# Designing a minibinder for heme oxygenase

The target is heme oxygenase from Methylococcales.

Target sequence: MTSLLIALKQTTRPYHESLEQTLDFLSPNLSHTDYLRLIKTFWGYYCPLEARLASVPALRTWMPDLNQRIKLSLLEKDLVALGVEVETIAQLPQCNELPACADVDQALGCLYVMEGATLGGQVISRHIKQLLDLDARNGTAFFSGYGDATGLMWQSFREQLTTFKADEECVIESACMTFLTLEKWFTRS

Starting binder sequence: MDIIKPMEDYIDNNEDRYVSEFDFVDEFFSAAAEDGYDFGDDDFEDSLDEAIDLIRERRRKLENQ

Every structure and every effect on binding described here is computed, not measured.

## The binder's helix 2

Should we worry that D26N, in the starting binder, might wreck binding?

Prediction: Yes, binding is expected to worsen. Both side chains only graze the target's L119, so the contacts do not explain the loss. Asparagine is close to aspartate in shape but neutral, which suggests that the negative charge matters. The starting design remains our template, the best design so far.

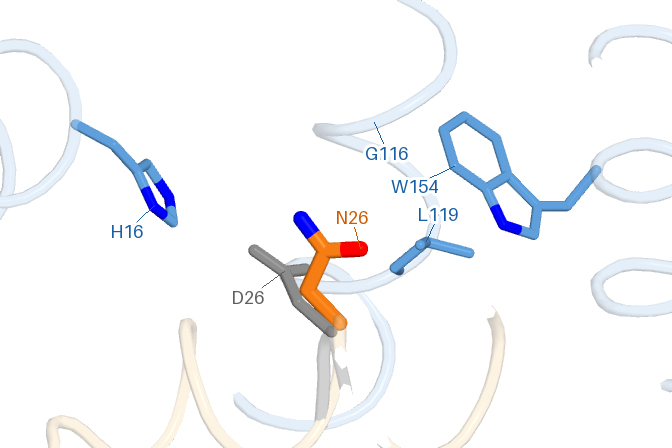
D26N near target H16, G116, L119 and W154, with the old side chain in gray, the new one in orange and target residues in blue. In every panel, a dashed line is a polar contact in that particular model; only those that persist from model to model count as bonds in the text.

Should we expect F22I to boost binding?

Prediction: No, expect about the same binding. The binder's F22 rests against target E20, F25, L26, G120 and I124, and isoleucine reaches all but F25. Binder L48 also loses touch with target R126. A branched hydrophobic side chain apparently serves this largely nonpolar patch about as well as a ring. We keep the template.

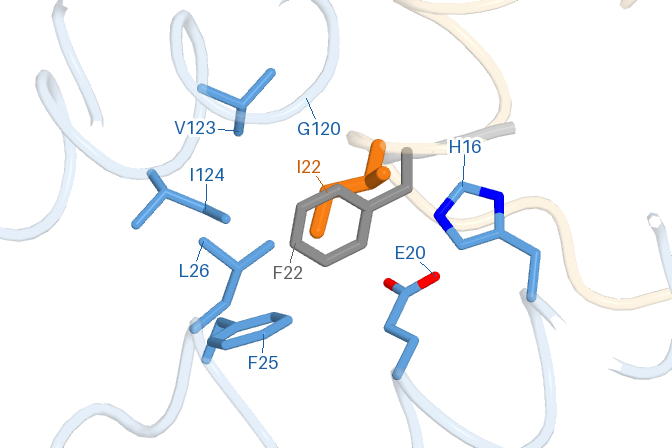
F22I with target H16, E20, F25, L26, G120, V123 and I124.

What is the expected effect of A32V?

Prediction: It should diminish binding, so we leave it out. Neither side chain makes a lasting contact with the target. Nearby, however, binder A33 leaves target R158, and binder E34 loses its hydrogen bond to the backbone of target M1. Valine is bulkier and less suited to a helix than alanine, so it may disturb its neighbours.

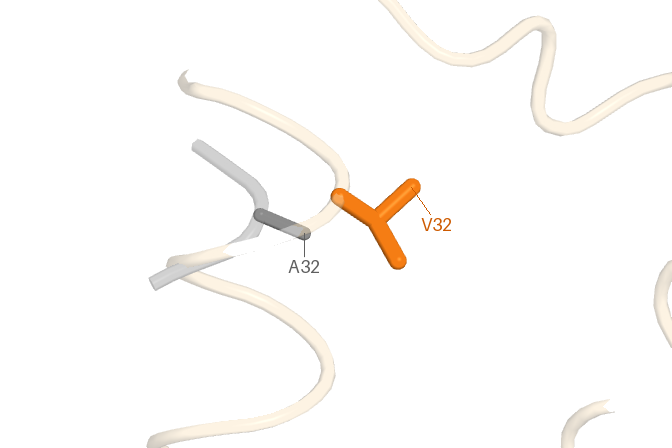
A32V, with no target residue close enough to be drawn.

Is there reason to fear that F22A will damage binding?

Prediction: Yes, binding is predicted to be far worse, and the model cannot place this mutant on the target with confidence. Alanine's methyl group probably cannot fill the space that phenylalanine occupied by target L26, G120 and I124. Since isoleucine was tolerated, the likely requirement is hydrophobic bulk. F22 stays in the binder.

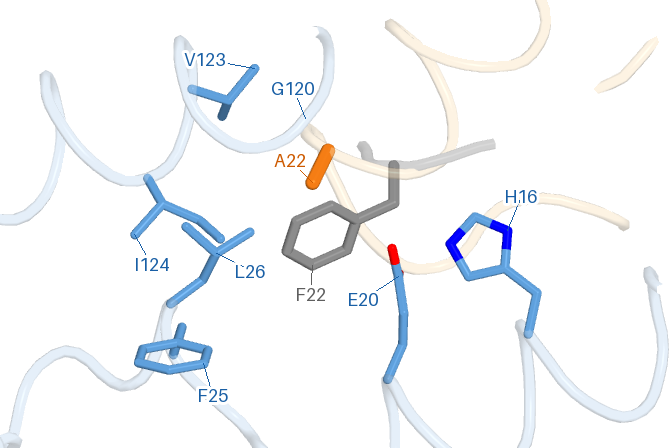
F22A with target H16, E20, F25, L26, G120, V123 and I124.

Might F29A strengthen binding?

Prediction: No, expect a steep decline, again without a reliable pose. The binder's F29 lies against target L119, Q122, T150 and G151. Glycine has no side chain, so a ring can settle close to the backbone there. Removing that ring plausibly takes away a second anchor, and the template is unchanged.

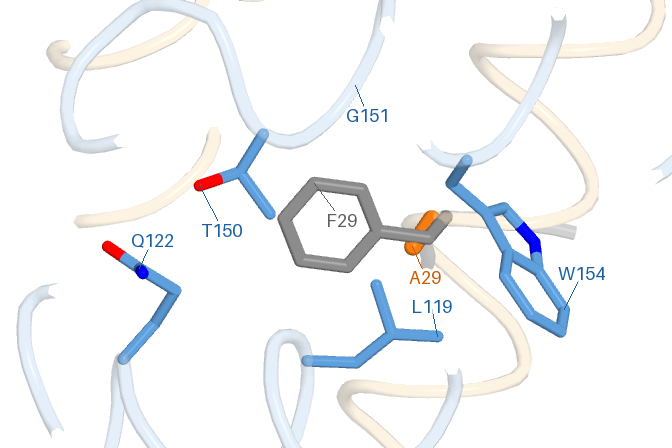
F29A laid onto the earlier design's pose, with target L119, Q122, T150, G151 and W154.

Briefly, what should V25M do?

Prediction: It is expected to enhance binding. Valine touches only target V123, while the longer, flexible methionine also reaches L119, probably covering more nonpolar surface.

The pose shifts too, which may contribute. Binder Y18 now meets target E17 and Q21 and forms a hydrogen bond with E20. Binder S20 loses its hydrogen bond to target E20, and binder F22 no longer rests on target E20 and F25. This mutant becomes the template.

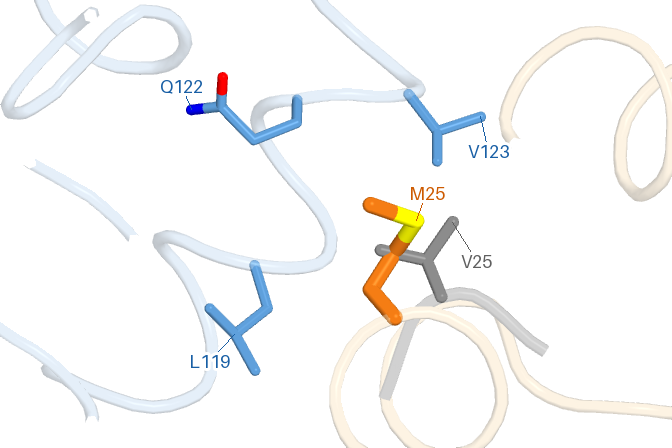
V25M with target L119, Q122 and V123.

## The binder's helix 3

Should we be concerned that D49A will hurt binding?

Prediction: No, it seems to leave binding about where it is. The binder's D49 lies against target R126 and forms a salt bridge with it, whereas alanine hardly reaches it. Binder R56 gains a contact with target V123. The bridge may be worth little because charged groups give up favorable contact with water to pair. We keep the template.

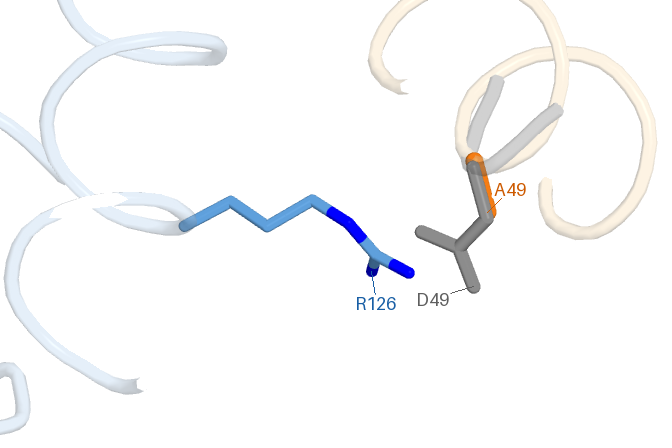
D49A with target R126.

Can we look for stronger binding from I55F?

Prediction: Yes, a boost is likely. Both side chains touch target V123, and the broader ring may fit that nonpolar spot more fully. Elsewhere, binder L48 regains target R126 while binder D26 loses target W154, so the contacts give no clear-cut explanation. I55F joins V25M in the template.

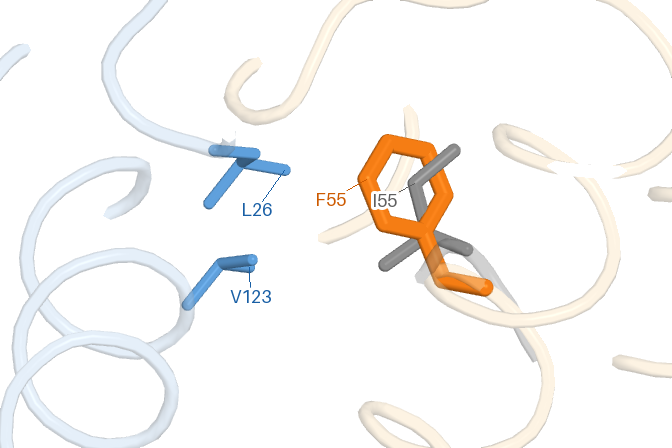
I55F with target L26 and V123.

What is the short answer for R59W?

Prediction: It is expected to weaken binding. The binder's R59 forms a salt bridge with target E20, but tryptophan is uncharged and finds no stable partner on the target. A new contact between binder A33 and target Q155 apparently does not compensate. In this template the charge pair seems useful, and R59 stays.

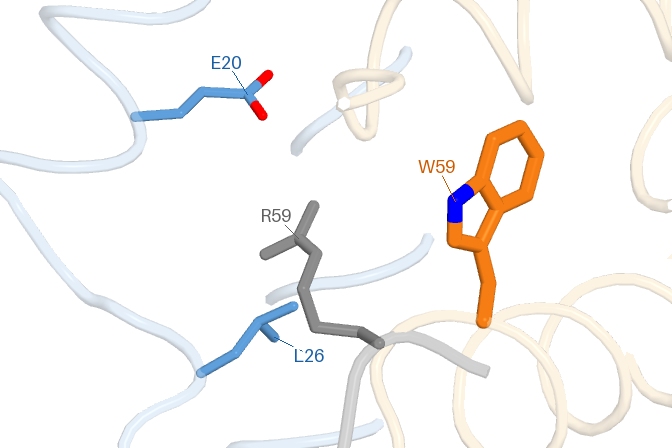
R59W with target E20 and L26.

## Across both helices and their edges

Should we worry about E21Q+M25W+F29D?

Prediction: Yes, binding is predicted to worsen greatly, and we keep the template. At binder position 21, glutamine removes a like-charge encounter with target E20 and keeps the backbone hydrogen bond, but loses target L26 and V123. Binder W25 touches target L119 and V123, as methionine did. Binder D29 gives up the ring's contacts with target L119, T150 and G151, and only brushes K9 and R158.

The pose shifts, with binder Y18 leaving target E17 and Q21 and binder F22 meeting target R13. Given F29A, losing the ring is a reasonable suspect, but this mutant cannot separate the three mutations.

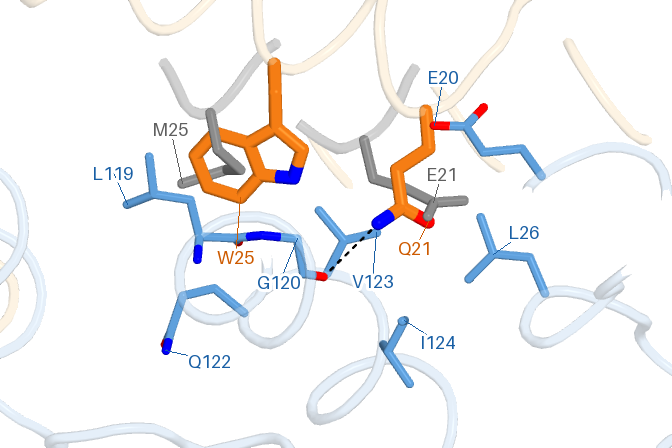
E21Q+M25W with target E20, L26, L119, G120, Q122, V123 and I124.

Should we anticipate a gain from E21L+R56L+E63R?

Prediction: Yes, binding is likely to improve. Binder L21 removes the negative charge beside target E20, keeps the backbone hydrogen bond and the contact with V123, and trades L26 for I124. Binder L56 gives up arginine's hydrogen bonds to target H127 and Q130, and lies against L26, V123 and H127. Where binder E63 had no lasting contact, R63 forms a salt bridge with target D24 and rests on P28.

Target R126 also gains a salt bridge with binder D53 while losing one with binder E45. Leucines on nonpolar surface and an arginine facing an acid all make chemical sense, but we cannot credit any one alone. All three enter the template.

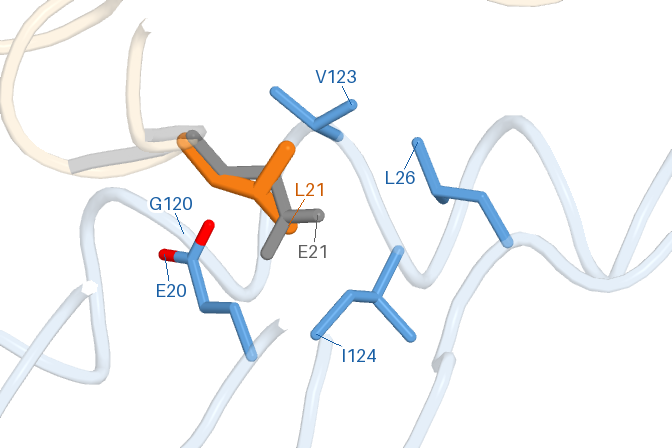
E21L with target E20, L26, G120, V123 and I124.

In a sentence, what do we expect from S30D+A33K+F55I?

Prediction: It should have little net effect on binding. Binder S30 and A33 have no steady partners in the template, whereas D30 forms a salt bridge with target R158 and K33 touches target Q155. Binder I55 still meets target V123.

Salt bridges also appear from binder D26 to target R158 and from binder R59 to target E20, while binder M25 loses target Q122. Gains may offset the reversal of I55F, though that is only an inference. The template stands.

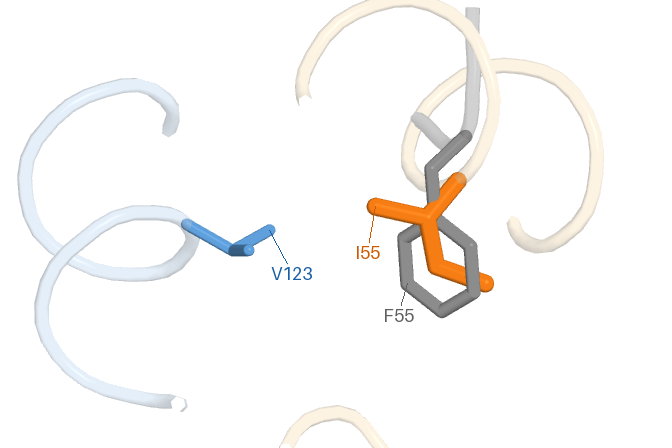
F55I with target V123.

Could A33K by itself spoil binding?

Prediction: No, binding appears essentially unchanged. Lysine again reaches target Q155, which alanine does not. A flexible side chain touching a polar neighbour probably adds little, so an extra contact need not mean a better design. We keep A33 in the binder.

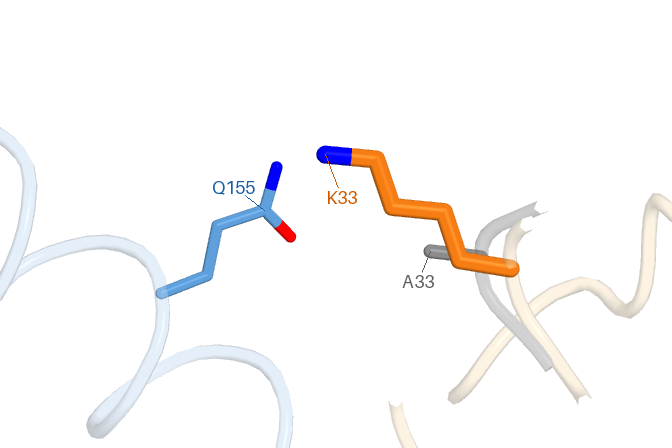
A33K with target Q155.

Should L21W+D49E+L56F give us a boost?

Prediction: No, expect binding to decline. Binder W21 keeps leucine's contacts and adds target F25, L26 and G120. Binder E49 preserves the salt bridge with target R126, and binder F56 adds R126 to leucine's partners.

Binder S20 gains hydrogen bonds to target H16 and E20, but binder F22 loses target K9, binder M25 loses target Q122, and binder E45 loses target D148. The larger side chains may push their neighbours out of place, though no single mutation can be blamed. None is carried forward.

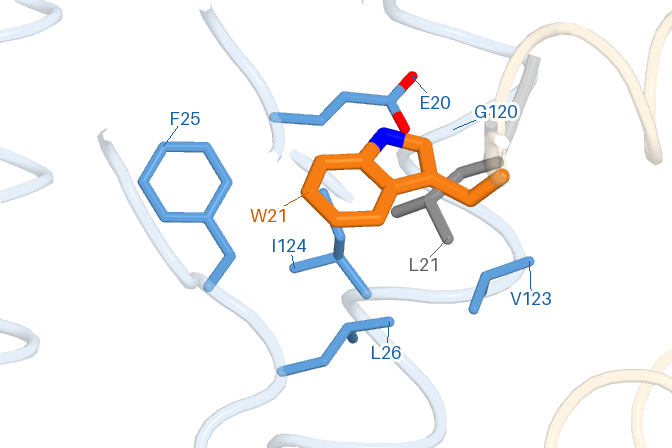
L21W with target E20, F25, L26, G120, V123 and I124.

Put simply, what is the expected effect of R60H?

Prediction: It should make no real difference to binding. The binder's R60 donates a hydrogen bond to target Q130, while the shorter histidine holds no contact. Binder L56 picks up target R126. The hydrogen bond seems dispensable, perhaps because water can replace it, and the template is retained.

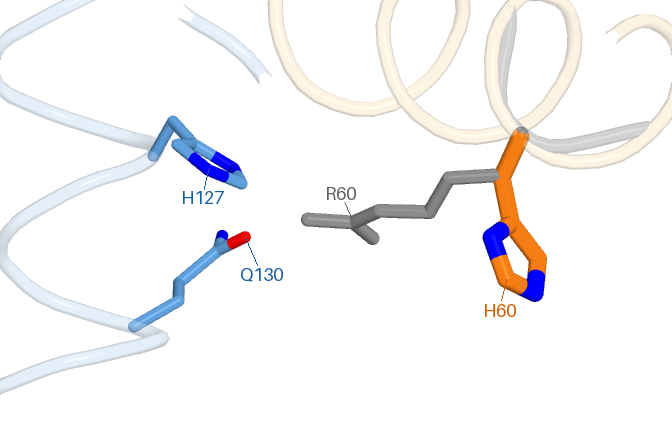
R60H with target H127 and Q130.

## What this target wants

The best design carries E21L+V25M+I55F+R56L+E63R. It is predicted to bind far better than the starting design, with a confidently modelled interface.

Final binder sequence: MDIIKPMEDYIDNNEDRYVSLFDFMDEFFSAAAEDGYDFGDDDFEDSLDEAIDLFLERRRKLRNQ

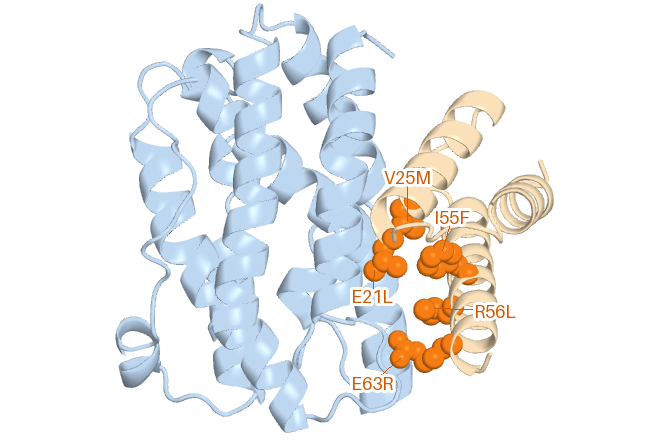
The final complex, with the target in pale blue, the binder in pale orange and side chains that differ from the start as orange spheres.

The predictions favor large hydrophobic side chains at binder positions 22 and 29. In the final pose, F22 sits against target K9, H16, G116, L119 and W154, and F29 covers target L119, T150 and G151. Isoleucine was tolerated at 22 in the starting design.

They also favor a nonpolar cluster around target V123, made of binder M25 and F55, each supported by a single mutation, and L21 and L56, supported only together with R63.

Around that cluster, complementary charges appear useful but unequal. Binder D26 is worth keeping and finally pairs with target K9, while binder R63 faces target D24. Binder R59 outperformed tryptophan, although its bridge to target E20 is absent from the final pose. The polar contacts of binder D49 and R60 seem expendable.

The predictions argue against alanine at binder position 22 or 29, valine at 32, and the combination that puts aspartate at 29. They also discourage enlarging positions 21, 49 and 56 together, even though the larger side chains reach more of the target.